Q: The target is mitochondrial succinyl-CoA:3-ketoacid-coenzyme A transferase from leotiomyceta, possibly just one domain of it.

Target sequence: MADKTKIRYTYRGYEAWQASEPQLKKLIQDDTGVEFWIETRSIPPMGIPPPVTKDCVEKLKELDGVEVNEIEEDD

Starting nanobody, numbered sequentially along the chain: QVQLVESGGGLVQTGDSLRLSCAASGRTSSISSIGWFRQAPGKERELVAAINFILDRTYYADFAKGRFTISRDNAKNMLYLRMSSLKPEDTAVYYCAAELGESYTSGEKREFYWGQGTQVTVSS

Co-folded model of the target and the binder:
């Protein structure tokens, strides 16, 4: 069973958000099996998806203009 | 509900400076981000600059960096865009836009509140 970690993502700007959002969402959907999750209503948004594998984190970090931060989970 | 009204556009010459204003009214305390977009004839609307209150960050499009400054006056519910070193390619309708609320489910359609726009024309 692959280790999963809680993350937070955002984009470096509006253009990166428009360009990278489709692939970002596909990667998270494929990794988690979850179709929708919470994002902030902001320009650009910040997303808080279900926990993802480390492989998914690495793939997300390869997307142009995507910022990913791993979040400490209690318990 | 938020209403946004832009002002300050006009005809200027290459190299001039201009300050745009956006007056916000209504549920302004709920604004999560606010910014300026522009649209030239035959082109898609593009971001100029935005303030993101969730992330506490300010963003500029590449063409705006070093030339444009976004700022706000919270007491007056005003957003400003100071534009300097203007070029003919900056000619466009400039729109103030805002989002309200804190979050949404990622599959939901996002809706912005838009002003009516103010024309900026830069002649050579």
């Amino acid at each position: 069973m692959a280790d999963k970690t809680k993350i937070r993502y955002t984009y470096r700007g509006y253009e990166a958000w428009q360009a990278s959002e489709p692939q970002l969402k596909k990667l998270i959907q494929d990794d988690t099996g979850v179709e929708f999750w919470i994002e902030t209503r902001s320009i650009p948004p910040m997303g808080i998806p279900p926990p993802v594998t480390k492989d998914c984190v690495e793939k997300l970090k390869e997307l142009d203009g995507v910022e990913v931060n791993e979040i400490e989970e209690d318990d | 509900q938020v209403q946004l009204v832009e002002s300050g556009g006009g005809l200027v010459q290459t190299g001039d400076s201009l300050r745009l204003s956006c007056a916000a009214s209504g549920r302004t305390s709920s604004i999560s981000s606010i910014g300026w977009f522009r649209q030239a004839p035959g082109k898609e609307r593009e971001l100029v600059a935005a303030i993101n209150f969730i992330l506490d960050r300010t963003y500029y499009a590449d063409f705006a960096k070093g030339r444009f400054t976004i700022s706000r006056d919270n007491a007056k519910n005003m957003l400003y865009l100071r534009m300097s070193s203007l070029k003919p390619e900056d000619t466009a309708v400039y729109y103030c836009a805002a989002e309200l609320g804190e979050s949404y489910t990622s599959g939901e359609k996002r809706e912005f509140y838009w002003g009516q726009g103010t024309q900026v024309t830069v002649s050579s």

A: Nothing here comes from an assay; every structure and every effect on binding is a model's prediction.

Q: Does the nanobody mutant with S103V, Y104K and S106T bind more tightly than the starting design?

A: Yes, it is predicted to bind more tightly, and it becomes the incumbent. In the binder's CDR3, V103 trades a backbone hydrogen bond to target R41 for packing on I38. K104 keeps the backbone pairing with target E39 but loses the tyrosine's side-chain hydrogen bond. T106 stays bonded to target W37 and packs against K25 instead of hydrogen bonding to it. Binder E108 also loses its salt bridge to target R41. Valine and threonine may suit this strand-like pairing, but no single change can take the credit.

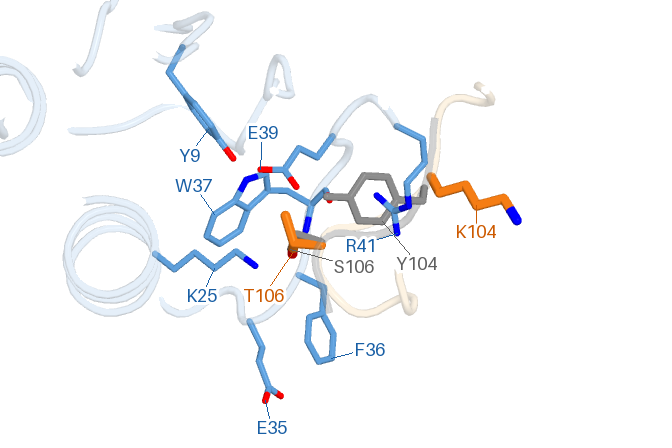
S106T and Y104K near target K25, W37, E39 and R41, with old side chains gray, new ones orange and target residues blue. Only one of the repeated predictions is pictured each time, with dashes for its possible hydrogen bonds; the text counts only contacts that most of the models share.

Q: Does binding rise after G107P and R110G?

A: No, predicted binding falls. In CDR3, P107 rests against target F36, which glycine only grazed. But removing the binder's R110 side chain costs packing on target W17 and R41, a salt bridge with E39 and a hydrogen bond to the S42 backbone. Those losses may outweigh the gain, or proline may strain the loop.

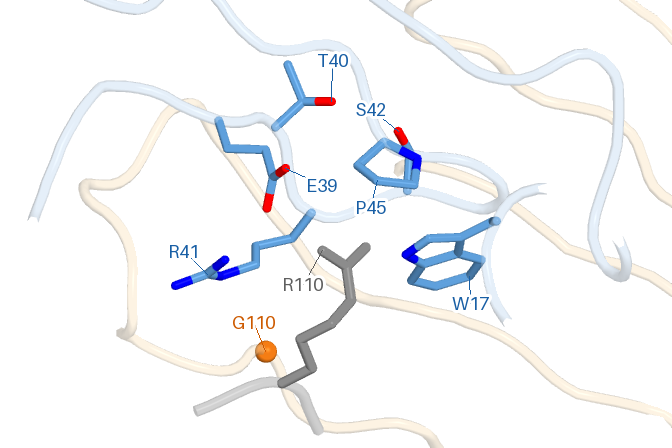
R110G beside target W17, E39, R41 and S42.

Q: Is K104F an upgrade or a downgrade?

A: A predicted downgrade. Like lysine, phenylalanine pairs with the backbone of target E39 and lies against R41. The cost may be indirect, since binder T105 and E108 lose backbone hydrogen bonds to target R41, and binder R110 stops packing on it.

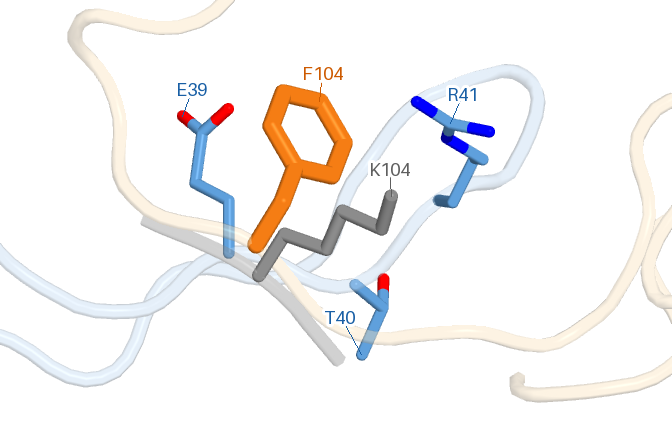
K104F beside target E39, T40 and R41.

Q: Would ordering S33D give me a better binder than I have now?

A: No, a far worse one is expected. Binder S33, in CDR1, nestles against target S42 and I43 and hydrogen bonds to the I43 backbone. The mutant cannot be placed reliably on the target, so its contacts are unknown. Plausibly a larger, charged group fits poorly so close to the target's backbone.

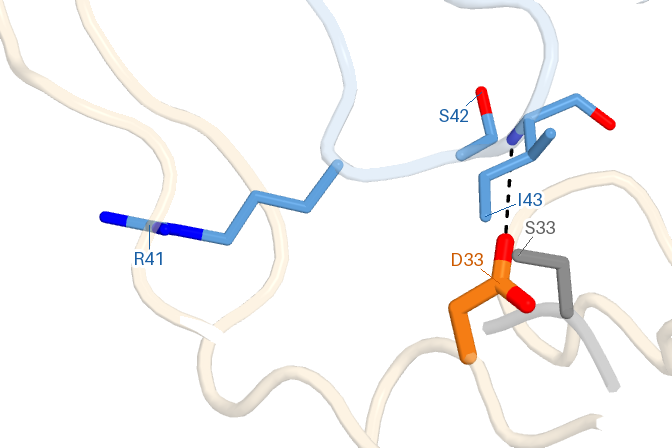
S33D beside target R41, S42 and I43.

Q: Real talk, is combining E99L, K104Y and T105S bad news for binding?

A: No, the prediction is neutral, and the incumbent stays. In CDR3, L99 extends its packing from target R41 to S42 and I43, while Y104 regains a hydrogen bond to target E39. Against that, binder residues 105 and 108 lose their backbone hydrogen bonds to target R41. Gains and losses may cancel.

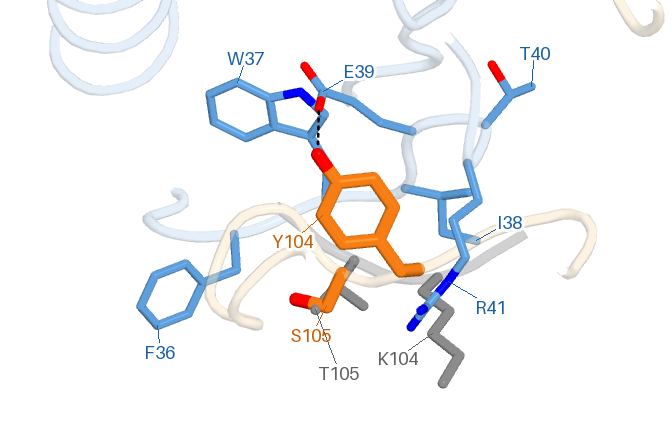
K104Y and T105S along target residues F36 to R41.

Q: Does the mutant with S32T, E102A and T106V bind more tightly than the incumbent?

A: No, modelled binding is far weaker. T32 in CDR1 keeps the hydrogen bond to the backbone of target R41, and binder residue 102 makes little contact either way. V106 packs like threonine but has no hydroxyl to bond with the backbone of target W37. Binder T105 and E108 also lose their bonds to target R41. The missing hydroxyl is a reasonable suspect, though it is not tested alone.

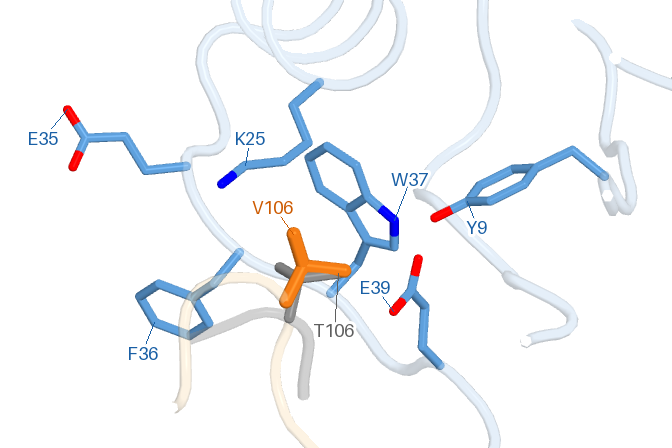
T106V beside target K25, W37 and E39.

Q: Determine whether binding rises after R110D.

A: Yes, computed binding rises, making this the new incumbent. The binder's arginine formed a salt bridge with target E39 but sat close to the positive R41. Aspartate keeps only the packing on target W17. Meanwhile, binder K104 takes over the bridge to target E39, binder E108 recovers its bridge to target R41, and binder T106 gains a backbone bond to target K25. Removing the repulsion probably lets the surrounding charges pair more favorably.

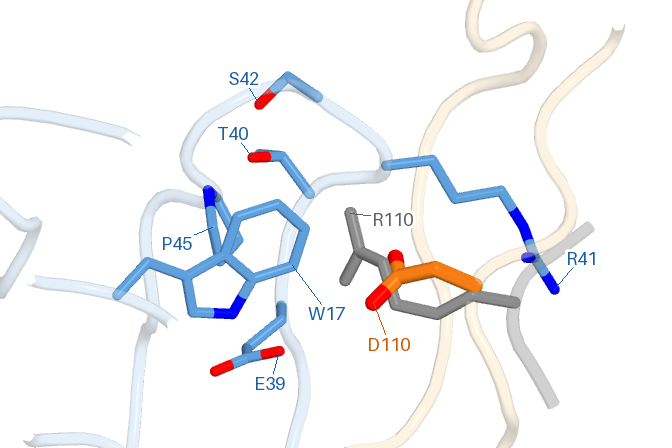
R110D beside target W17, E39 and R41.

Q: Is E99L with E102D an upgrade or a downgrade?

A: An upgrade in the predictions, and both changes carry forward. Binder L99 gives up a hydrogen bond to the backbone of target S42 but adds I43 to its packing on R41 and S42. Binder D102 pairs backbone to backbone with target R41, which the glutamate only brushed. A nonpolar side chain next to isoleucine and closer backbone pairing could each help.

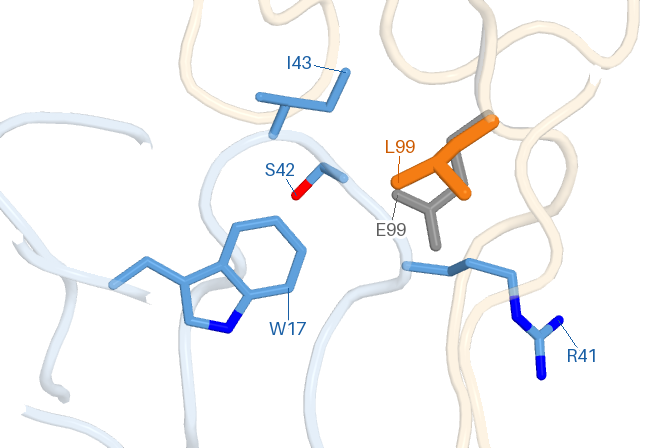
E99L beside target R41, S42 and I43.

Q: Would ordering R57M give me a better binder?

A: No, the model predicts a worse one. Binder R57, in CDR2, forms a salt bridge with target E67, whereas uncharged methionine finds no lasting contact. As the only change, it points to that charge pair being useful.

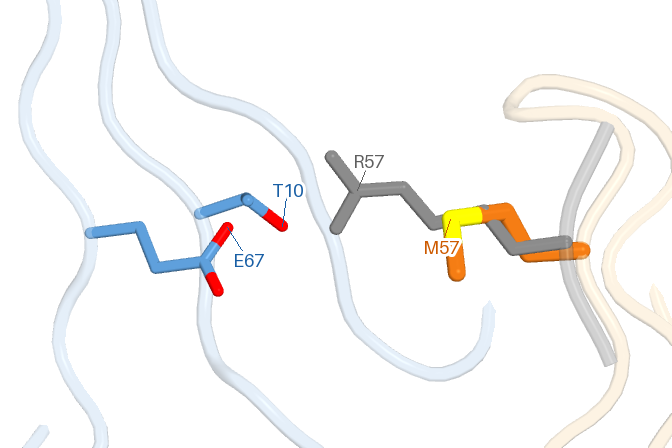
R57M beside target T10 and E67.

Q: Is G107N with D110W bad news for binding?

A: Yes, predicted binding suffers badly. In the incumbent, G107 skims target F36 and D110 rests on target W17. The mutant has no trustworthy bound arrangement, so contacts cannot explain the drop. Tryptophan may be too bulky, or the loop may need glycine's flexibility.

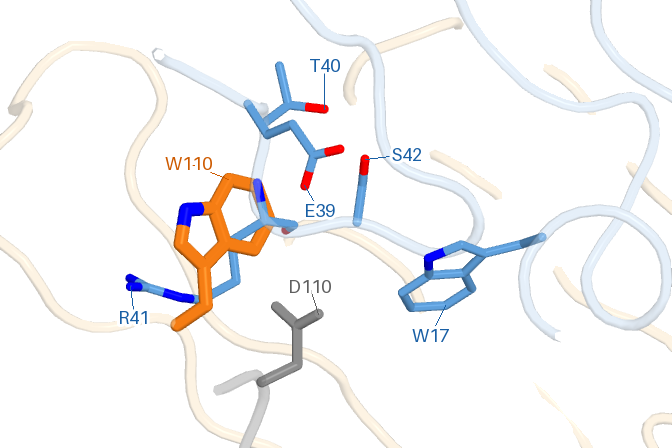
D110W laid onto the incumbent's pose, near target W17, E39 and R41.

Q: Does the Y59W mutant bind more tightly than the incumbent?

A: No, binding is predicted to be much weaker. This CDR2 residue lies against target R12, G13 and P44 as either tyrosine or tryptophan, and binder L55 even gains contact with target P44. The contacts do not account for the loss, though the larger ring may fit this surface awkwardly.

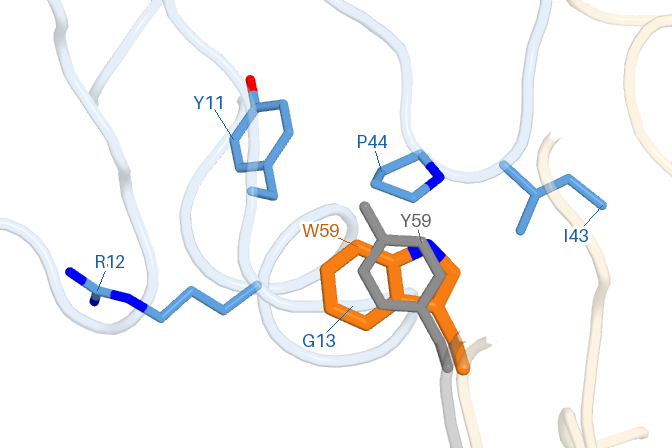
Y59W beside target R12, G13 and P44.

Q: Does binding rise after D102E and T106S?

A: No, it stays flat in the model, so the incumbent is kept. Both changes restore starting residues. Binder E102 preserves the backbone pairing with target R41. Binder S106 loses packing on target K25 but keeps the hydrogen bonds to K25 and W37. That fits the idea that the hydroxyl matters more here than threonine's methyl group.

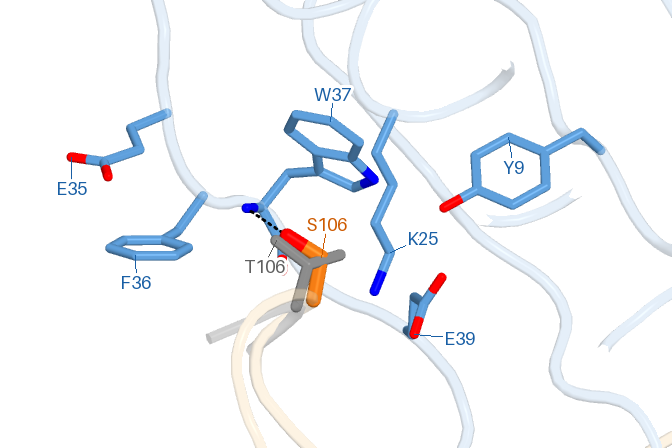
T106S beside target K25, W37 and E39.

Q: Is D110E an upgrade or a downgrade?

A: Neither; it is a predicted sideways move, and D110 stays. Glutamate still leans on target W17, and its longer reach brings it near the negative E39 of the target without evident cost. Either acid seems acceptable.

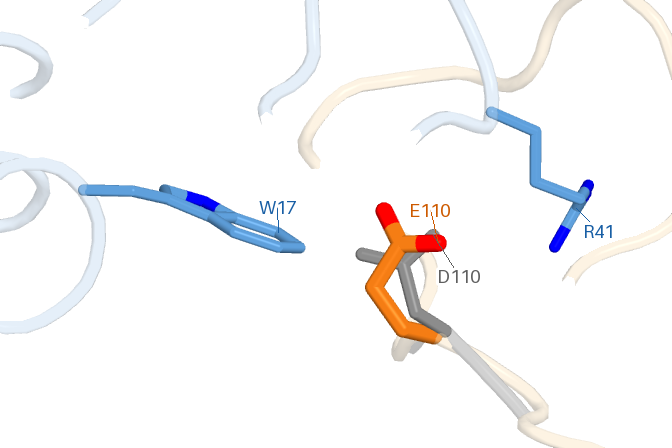
D110E beside target W17 and R41.

Q: Would ordering I54H with Y59F give me a better binder?

A: No, a worse binder is expected. In CDR2, H54 keeps isoleucine's contact with target T40 but loses S42, which gains a hydrogen bond from binder N52. F59 covers target R12, G13 and P44 just as tyrosine does. Either poorer packing at binder position 54 or the missing tyrosine hydroxyl could be responsible.

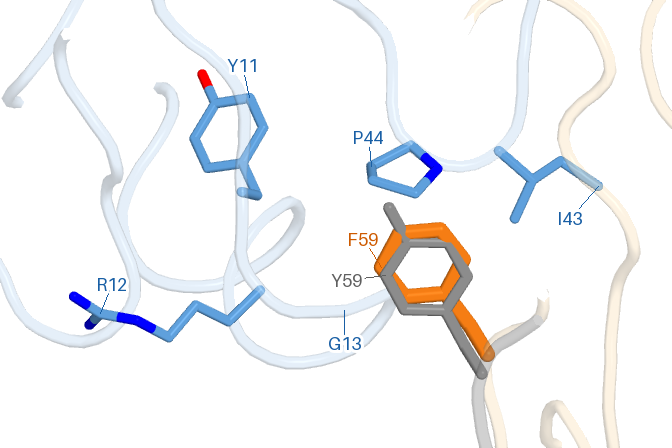
Y59F beside target R12, G13 and P44.

Q: Frankly, is the set N52L, L55V and R57T bad news?

A: Yes, computed binding suffers severely. In the incumbent's CDR2, N52 hydrogen bonds to the backbone of target I43 and P44, L55 sits against target T10 and M46, and R57 pairs with target E67. The model finds no convincing placement for the mutant. Removing an amide, shortening a nonpolar side chain and dropping a charge probably undermines the loop's hold, in unknown proportions.

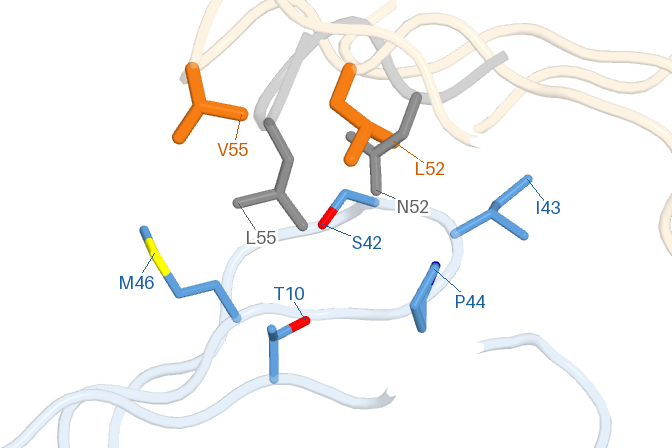
N52L and L55V near target T10, I43, P44 and M46.

Q: Does the mutant with Y59H and E108D bind more tightly than the incumbent?

A: No, predicted binding is weaker. Binder H59 gains a hydrogen bond to the backbone of target R12 and still meets P44, but no longer packs on R12 or G13. The shorter D108 loses the salt bridge to target R41. Binder D102 also lets go of target R41, and binder V103 of target I38. Either change could contribute, since both shorten a side chain that reaches the target.

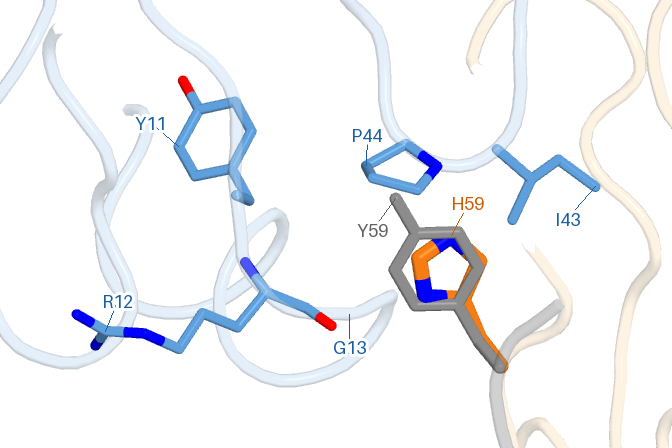
Y59H beside target R12, G13 and P44.

Q: Which design comes out best overall?

A: The incumbent carrying E99L, E102D, S103V, Y104K, S106T and R110D, all in CDR3. It is predicted to bind far better than the start, with a confidently modelled interface.

Final sequence: QVQLVESGGGLVQTGDSLRLSCAASGRTSSISSIGWFRQAPGKERELVAAINFILDRTYYADFAKGRFTISRDNAKNMLYLRMSSLKPEDTAVYYCAALLGDVKTTGEKDEFYWGQGTQVTVSS

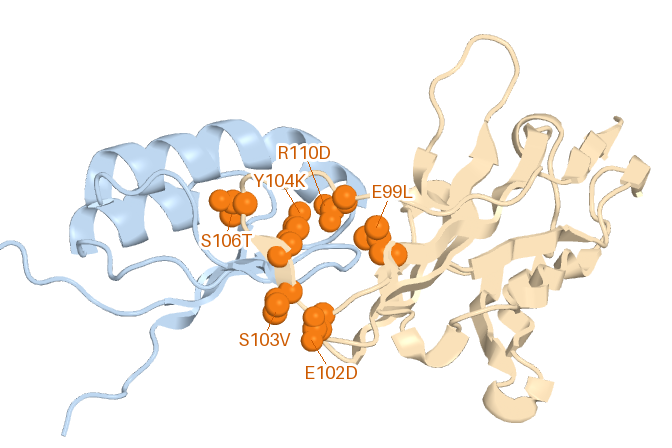
The whole final complex, with the target pale blue, the binder pale orange and side chains that differ from the start as orange spheres.

Q: What does this target want from a binder?

A: The predictions favor a CDR3 whose backbone pairs with target W37, E39 and R41 through binder positions 106, 104 and 102. Position 106 appears to want a small hydroxyl side chain, while 102 accepts either acid. They also favor complementary charges: binder K104 for target E39, binder E108 for target R41, binder R57 for target E67, and an acid rather than arginine at binder position 110.

Nonpolar packing surrounds these pairs in the favored design. Binder L99 and F112 meet target I43, binder V103 meets target I38, and framework F37 and L47 cover target Y14, though none of these is tested alone. Along target residues T40 to M46, the predictions favor keeping the binder's small polar S33 and N52, aliphatic I54 and L55, and tyrosine at 59.

The clearest things to avoid in the binder are aspartate at 33, tryptophan at 59, phenylalanine at 104 and losing the charge at 57. Combinations that strip the hydroxyl from 106, replace G107 together with residue 110, or rewrite several CDR2 contacts are also predicted to weaken binding.